# Designing a minibinder for an alphaproteobacterial thioredoxin protein

How can a small protein cover exposed hydrophobic side chains while accommodating the charges around them? That is the problem posed by this site on a thioredoxin protein from Alphaproteobacteria, where phenylalanines and leucines lie among mostly basic neighbours.

Target sequence, possibly one domain of the protein: MLKKLDQIEEARKLGDPVALERELAANPDNHEARLKLAKILNVEGRRDEAAEHLLQIMRKDRAFDDDGARRQLLQFFEVWGFKDPATVAARRKLSAMLFS

Starting minibinder, 93 residues: SPPPPSPEVREALRRLVERARRGGVKLAFLRQLPPAARRYPLVIRLVRIARRYRRLDREADREGDEERREELEAAATREMEDQFDTEDELEAQ

Here is the predicted structure of the unmutated complex.
Amino acid sequence: MLKKLDQIEEARKLGDPVALERELAANPDNHEARLKLAKILNVEGRRDEAAEHLLQIMRKDRAFDDDGARRQLLQFFEVWGFKDPATVAARRKLSAMLFS
Amino acid sequence: SPPPPSPEVREALRRLVERARRGGVKLAFLRQLPPAARRYPLVIRLVRIARRYRRLDREADREGDEERREELEAAATREMEDQFDTEDELEAQ
Repeated sequence: MLKKLDQIEEARKLGDPVALERELAANPDNHEARLKLAKILNVEGRRDEAAEHLLQIMRKDRAFDDDGARRQLLQFFEVWGFKDPATVAARRKLSAMLFS
Repeated sequence: SPPPPSPEVREALRRLVERARRGGVKLAFLRQLPPAARRYPLVIRLVRIARRYRRLDREADREGDEERREELEAAATREMEDQFDTEDELEAQ
């Protein structure tokens, strides 16, 4: 069972968000860096940005990290709640990807 | 788990999963599958999941009661999870 403090500590282990953003500017297909950045952005409260990074991984390589972007995005929805605007927006994009 | 498919059905299922992961499952593609593949239990399950999701999504959009809307959205999210799980099962065939 994840607690808020555990999420913050795990995010800090993932690295410096500025460095990750720089790395992604140089290589947009670095899915590992993108997944790390999404986890950090979530802890910082930047939910729409976090979701969009995970959706981008799913569009390009759904199988990355044993479907890790999907699993992480659904965990975010559980924590954010279904009424949160970021959840609503990301669910609609995910729906289009799955059921078009 | 469902019985192993024939080689013809296996190839059709492989193509279905590949397309689903790139752009979702479309009715037109499902109609083009060989009849044996269209009757494959996991394919039938994909169709049922998509229909249930679309119904729940429409119901949630028009639901005025906040608690009821939240229940419908949670149910729709569970259908998304089932979709991913079903795609994974199909790939394992």

Every structure and binding effect here comes from computation, not measurement. Each step edits the running best, initially the starting design. Edited residues always belong to the binder.

## Step 1

Problem: Arg21, in helix 1, lies near the like charge of target Arg62. What does histidine in place of Arg21 do?

Solution: Predicted binding is reduced, and no reliable pose emerges. Easing repulsion ought to help, so the contacts do not explain this result.

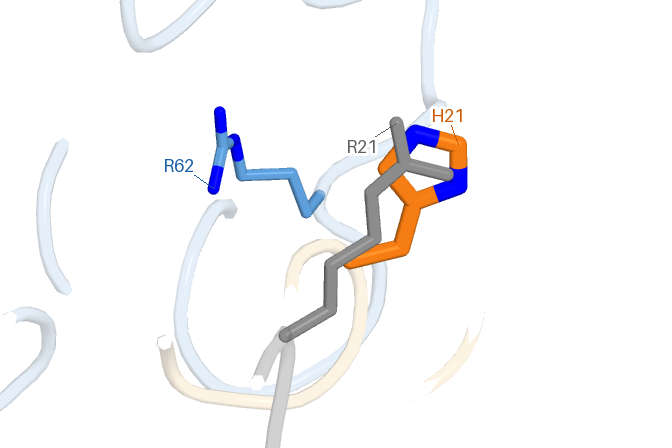
Histidine (orange) in place of Arg21 (gray), with target Arg62 (blue). Here and below, any dashes link polar atoms that lie close in one sampled model; some don't hold up in repeat predictions, and the text doesn't count them.

## Step 2

Problem: Loop residue Val25 shares a backbone hydrogen bond with target Leu98. Phe84, in helix 5, touches target Met58, Arg62, Arg70, Leu94 and Leu98. How do leucine in place of Val25 and proline in place of Phe84 fare?

Solution: The predicted effect is strongly negative, and the binder's placement is uncertain. Proline plausibly sacrifices packing and disturbs the helix, though leucine may contribute.

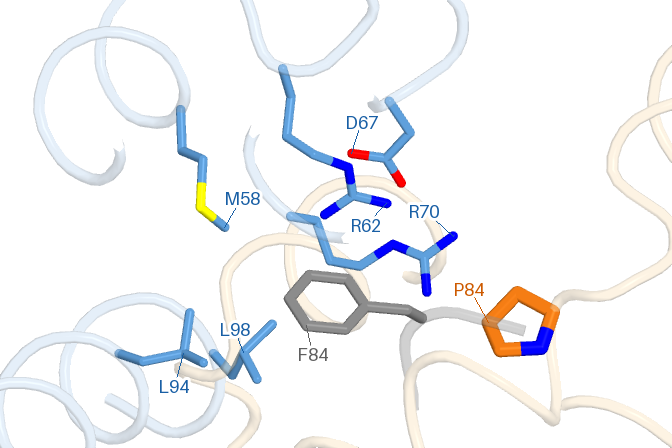
Proline in place of Phe84, overlaid on the earlier pose, with target Met58, Arg70, Leu94 and Leu98.

## Step 3

Problem: Loop residue Lys26 rests against target Ser100. What follows from glutamate in place of Lys26?

Solution: The variant comes out behind in the prediction, without a dependable pose. Ser100 ends the modelled target chain, so its carboxylate might disfavour a nearby acid.

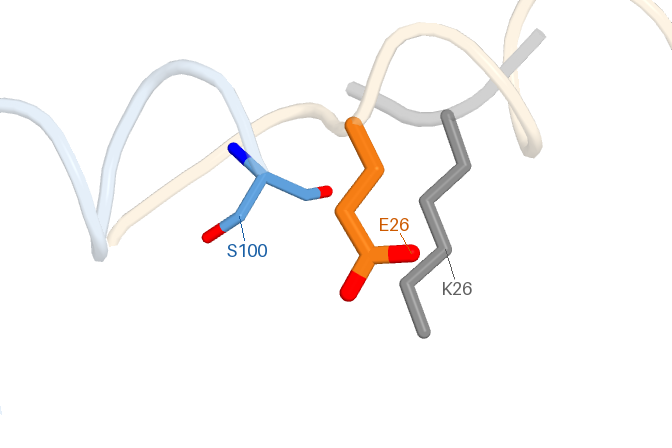
Glutamate in place of Lys26, with target Ser100.

## Step 4

Problem: Ile49, in helix 4, touches target Phe99, while Glu66, in helix 5, forms a salt bridge with target Lys83. What about tyrosine in place of Ile49 and lysine in place of Glu66?

Solution: Predicted binding is reduced, and the new contacts are uncertain. Either repulsion between lysines or crowding by tyrosine could be responsible.

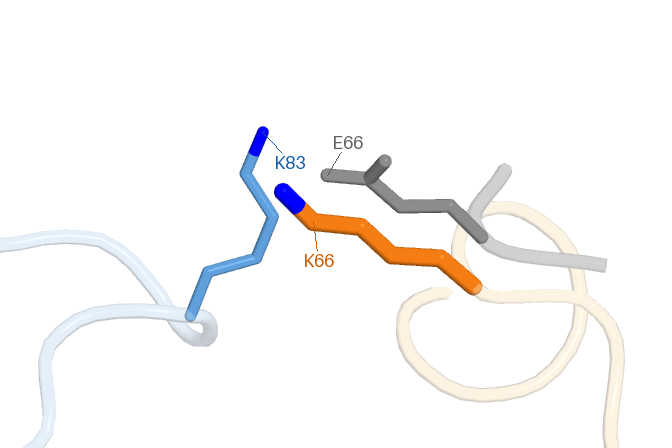
Lysine in place of Glu66, overlaid on the earlier pose, with target Lys83.

## Step 5

Problem: Lys26 touches target Ser100, and Ala50, in helix 4, touches target Phe99. What happens with glutamate in place of Lys26 and proline in place of Ala50?

Solution: Predicted binding is greatly improved, and both edits enter the running best. Glu26 only grazes Ser100, Pro50 meets Phe99, and binder Tyr53 and Asp57 gain a hydrogen bond and a salt bridge, respectively, to target Arg91. Since glutamate alone is unfavourable, proline probably drives the gain, perhaps by resettling helix 4.

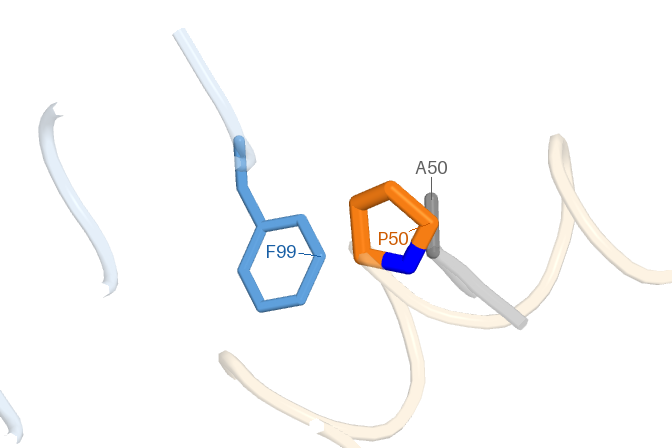
Proline in place of Ala50, with target Phe99.

## Step 6

Problem: Pro50 lies against target Phe99, and Glu70, in helix 5, against target Lys83. How do isoleucine in place of Pro50 and glutamine in place of Glu70 compare?

Solution: They fall far behind in the prediction, with no trustworthy pose. Branched isoleucine may fit poorly, or neutral glutamine may forfeit attraction to Lys83.

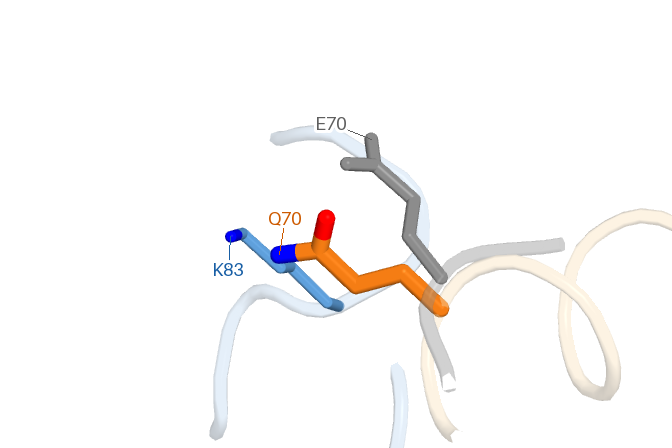
Glutamine in place of Glu70, overlaid on the earlier pose, with target Lys83.

## Step 7

Problem: In helix 5, Glu73 touches target Phe82 and pairs with target Arg91, while Glu81 sits near target Glu78. What do aspartate in place of Glu73 and alanine in place of Glu81 do?

Solution: The predicted effect is positive, and both are carried forward. Asp73 keeps both partners, Ala81 makes no lasting contact, and binder Phe84 regains a contact with target Met58. Relief of repulsion between acids may help, as may the shorter side chain at binder position 73.

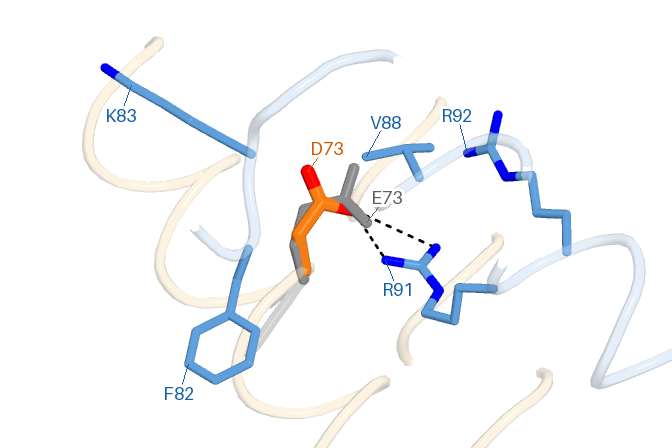
Aspartate in place of Glu73, with target Phe82, Lys83 and Arg91.

## Step 8

Problem: Val25 now just brushes target Leu98, and Ile49 touches target Phe99. What comes of alanine in place of Val25 and valine in place of Ile49?

Solution: Predicted binding is sharply reduced. Neither smaller residue holds a steady contact, and salt bridges to target Lys83 and Arg92 disappear. Hydrophobic bulk here may help seat the whole binder.

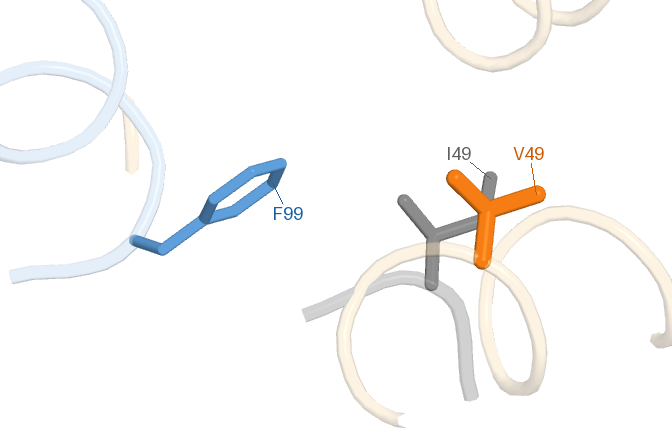
Valine in place of Ile49, with target Phe99.

## Step 9

Problem: In helix 5, Gln83 touches target Phe99, and Phe84 nestles among target Met58, Arg70, Leu74, Leu94 and Leu98. What about arginine in place of Gln83 and methionine in place of Phe84?

Solution: Predicted binding is essentially unchanged, so the running best stays. Binder Arg83 hydrogen-bonds to the backbone of target Leu98 but approaches target Arg70's positive charge. Binder Met84 lies against target Asp67, Arg70 and Arg71. Gains and losses may cancel.

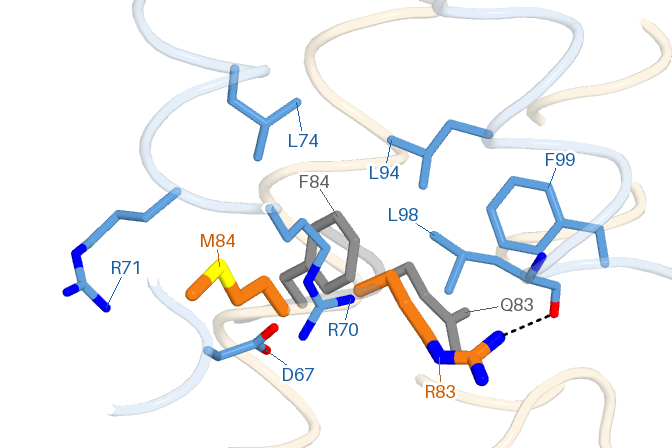
Arginine in place of Gln83 and methionine in place of Phe84, with target Asp67, Arg70, Leu98 and Phe99.

## Step 10

Problem: Glu66 and Glu87, in helix 5, form salt bridges with target Lys83 and Arg62, respectively. How do aspartate in place of Glu66 and phenylalanine in place of Glu87 fare?

Solution: The pair comes out behind in the prediction. Each new residue scarcely reaches its partner, so the lost salt bridges are the likely cost.

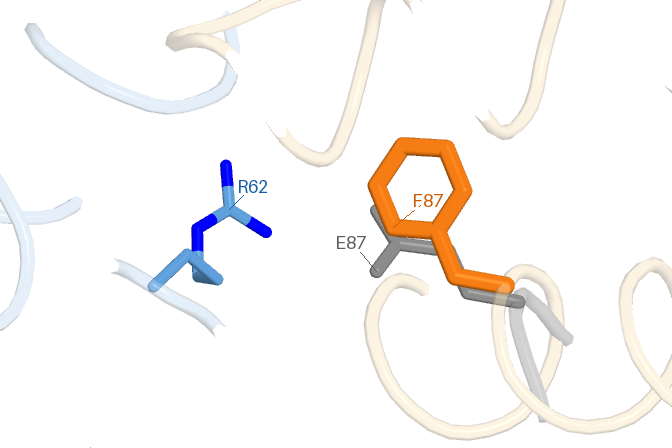
Phenylalanine in place of Glu87, with target Arg62.

## Step 11

Problem: Ala74, in helix 5, touches target Phe82, and Glu87 pairs with target Arg62. What follows from isoleucine in place of Ala74 and arginine in place of Glu87?

Solution: The predicted effect is strongly negative. Ile74 still meets Phe82, but Arg87 faces a like charge in Arg62. Turning attraction into repulsion probably hurts, although isoleucine's share is unknown.

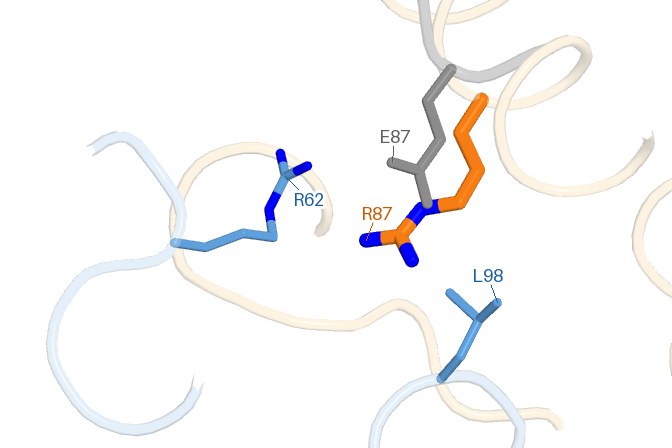
Arginine in place of Glu87, with target Arg62 and Leu98.

## Step 12

Problem: Glu70 touches target Lys83, and Asp73 engages target Phe82 and Arg91. What happens with arginine in place of Glu70 and glutamate in place of Asp73?

Solution: Predicted binding is reduced. The new arginine touches Lys83, which loses its salt bridge to binder Glu66. Glu73 keeps Arg91 but trades Phe82 for target Val88. Positive charge beside Lys83 is a plausible liability.

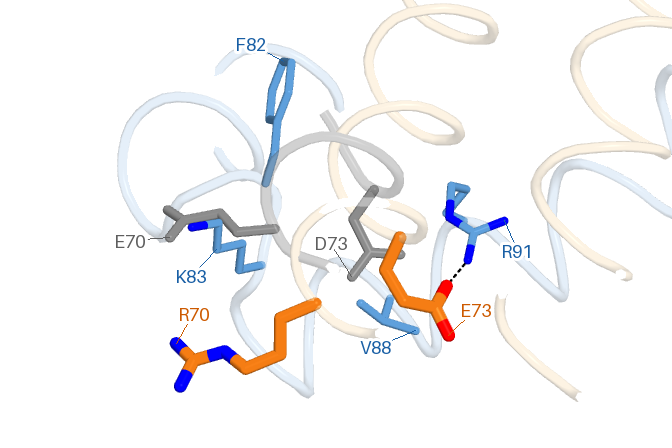
Arginine in place of Glu70 and glutamate in place of Asp73, with target Phe82, Lys83, Val88 and Arg91.

## Step 13

Problem: Arg21 now pairs with target Asp67 near target Arg70, and binder Glu70 touches target Lys83. What do glutamine in place of Arg21 and arginine in place of Glu70 do?

Solution: The variant lands far behind in the prediction and cannot be placed reliably. Losing the Asp67 salt bridge may compound an unfavourable charge near Lys83.

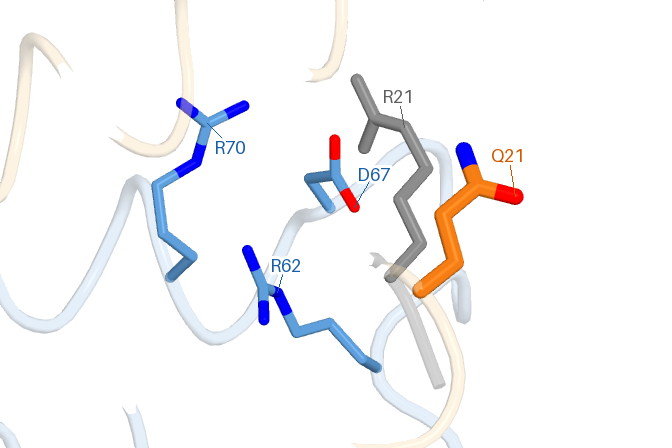
Glutamine in place of Arg21, with target Arg62, Asp67 and Arg70.

## Step 14

Problem: Arg54, in helix 4, hydrogen-bonds to the backbone of target Phe99. Met80, in helix 5, touches target Arg91, Leu94 and Ser95. What about isoleucine in place of Arg54 and alanine in place of Met80?

Solution: Predicted binding is greatly reduced, leaving the pose unresolved. Isoleucine's side chain cannot donate that hydrogen bond, and alanine may leave a gap. Either could matter.

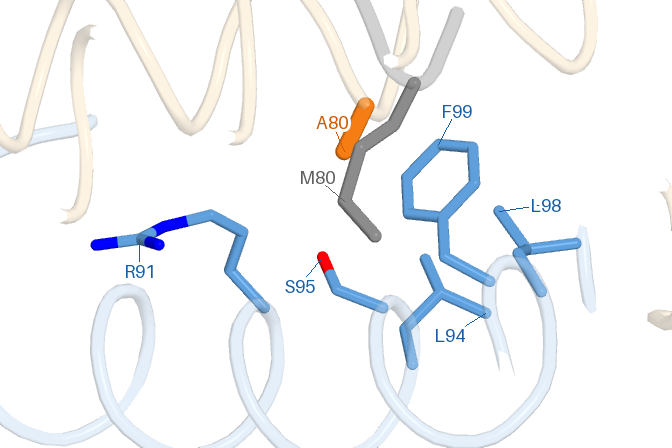
Alanine in place of Met80, with target Arg91, Leu94 and Ser95.

## Step 15

Problem: Arg54 bonds to target Phe99's backbone, and Phe84 covers the patch around target Met58 and Leu98. How do methionine in place of Arg54 and glycine in place of Phe84 compare?

Solution: The predicted effect is negative. Met54 touches Phe99 without the hydrogen bond, and Gly84 only skims target Arg70, which loses its salt bridge to binder Asp88. Lost packing and lost polar bonds may both contribute.

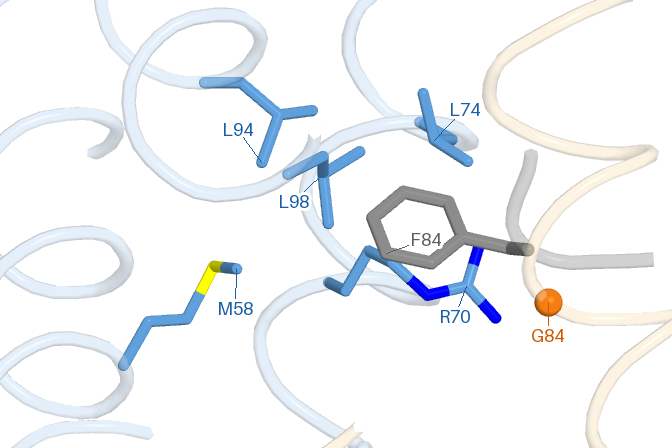
Glycine in place of Phe84, with target Met58, Arg70, Leu74, Leu94 and Leu98.

## Step 16

Problem: Met80 lies against target Arg91, Leu94 and Ser95. What does isoleucine in place of Met80 do?

Solution: It comes out ahead in the prediction and joins the running best. Ile80 touches target Ser95, Leu98 and Phe99, and binder Gln83 also reaches Leu98, although binder Phe84 loses some packing. A less flexible hydrophobic side chain may suit this spot.

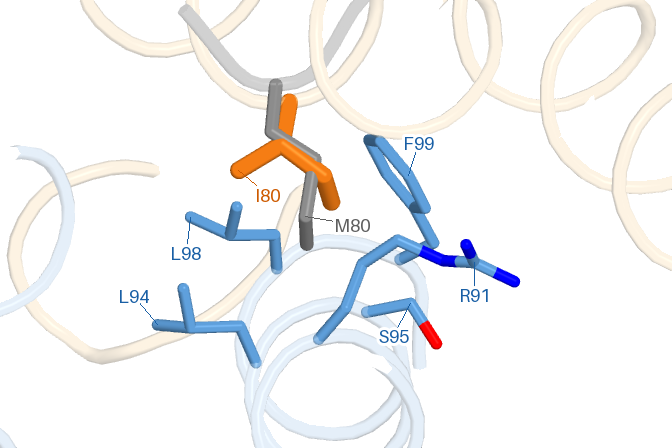
Isoleucine in place of Met80, with target Arg91, Leu94, Ser95, Leu98 and Phe99.

## Step 17

Problem: In helix 5, Ala76 touches target Arg91, and Thr77 touches target Phe82. What comes of aspartate in place of Ala76 and phenylalanine in place of Thr77?

Solution: Predicted binding is steeply reduced, with no convincing pose. Both pairings look complementary, but there may be too little room for a ring or a partly buried charge.

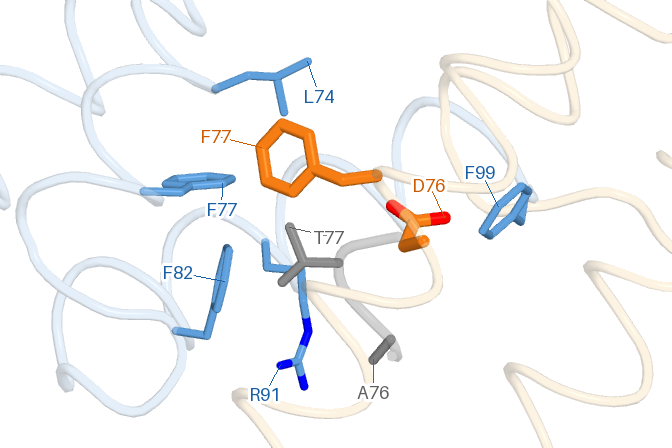
Aspartate in place of Ala76 and phenylalanine in place of Thr77, overlaid on the earlier pose, with target Phe77, Phe82 and Arg91.

## Step 18

Problem: Glu26 grazes target Ser100, and Pro50 touches target Phe99. What happens with lysine in place of Glu26 and glutamine in place of Pro50?

Solution: The predicted effect is about neutral, and neither is kept. Lys26 rests on Ser100 and Gln50 on Phe99. Hydrogen bonds gained to target Leu98 and Ser95 may offset salt bridges lost to target Lys83 and Arg92. Proline is apparently not indispensable.

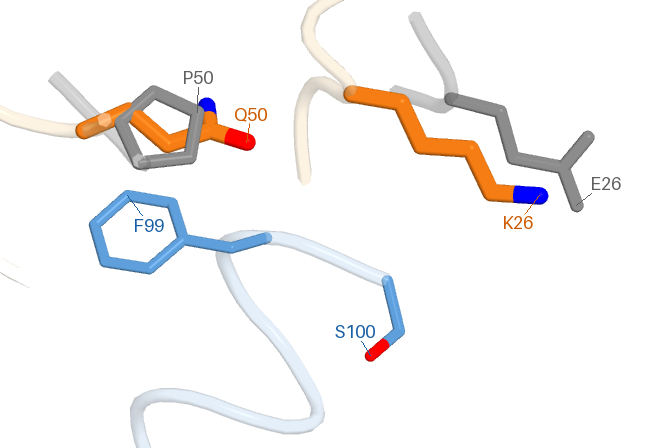
Lysine in place of Glu26 and glutamine in place of Pro50, with target Phe99 and Ser100.

## Step 19

Problem: Tyr53, in helix 4, hydrogen-bonds to target Arg91 and touches target Ser95 and Phe99. Asp73 engages target Phe82, Lys83 and Arg91. How do leucine in place of Tyr53 and glutamate in place of Asp73 fare?

Solution: They come out roughly level in the prediction and are not retained. Leu53 touches only Phe99, while Glu73 meets target Val88 and pairs with target Arg91 and Arg92. The added salt bridge may compensate for lost contacts.

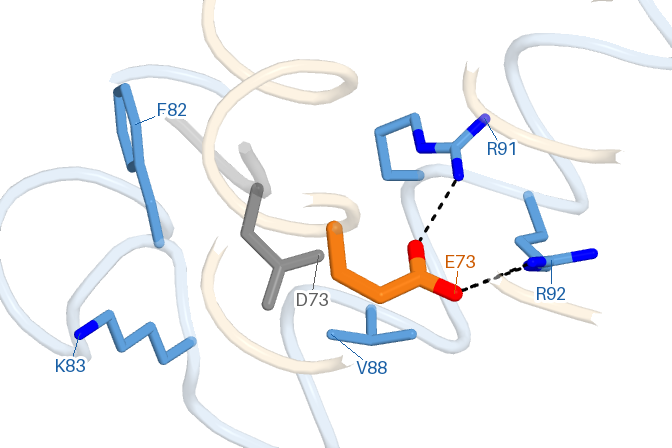
Glutamate in place of Asp73, with target Phe82, Val88, Arg91 and Arg92.

## What this target wants

The overall best comes from step 16 and is far ahead of the start in predicted binding. It carries the new residues Glu26, Pro50, Asp73, Ile80 and Ala81, and its interface is modelled with confidence.

Final sequence: SPPPPSPEVREALRRLVERARRGGVELAFLRQLPPAARRYPLVIRLVRIPRRYRRLDREADREGDEERREELDAAATREIADQFDTEDELEAQ

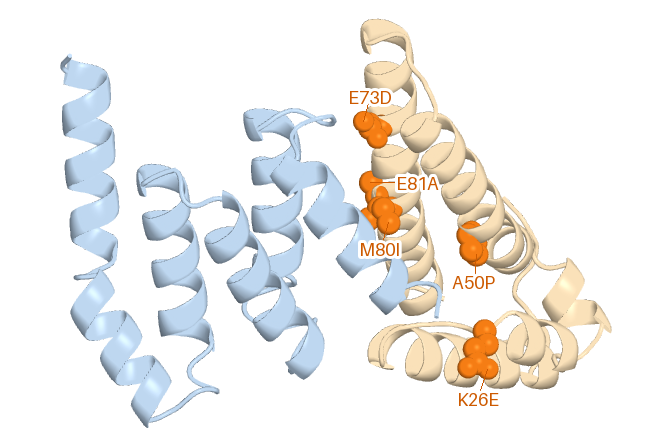
The final complex, with the target pale blue, the binder pale orange and side chains that differ from the start as orange spheres.

The predictions favour a hydrophobic centre built from binder helices 4 and 5. Binder Ile49, Pro50, Tyr53 and Ile80 gather around target Phe99, while binder Phe84 covers target Met58 and Leu98. Isoleucine at position 80 is the only gain shown by a lone edit. In paired edits, the binder also tolerates Gln50, Leu53 and Met84.

Around that centre, the predictions favour binder acids facing target bases: Asp57, Asp61 and Asp73 toward Arg91 and Arg92, Glu66 and Glu70 toward Lys83, Glu87 toward Arg62, and Asp88 toward Arg70. They also support keeping binder Arg21, the hydrogen-bond donor Arg54, and small residues at binder positions 74, 76 and 77.

The changes to avoid, inferred largely from paired edits, are positive charges at binder positions 66, 70 and 87, smaller side chains at 49 and 80, glycine or proline at 84, and added bulk against target Phe82.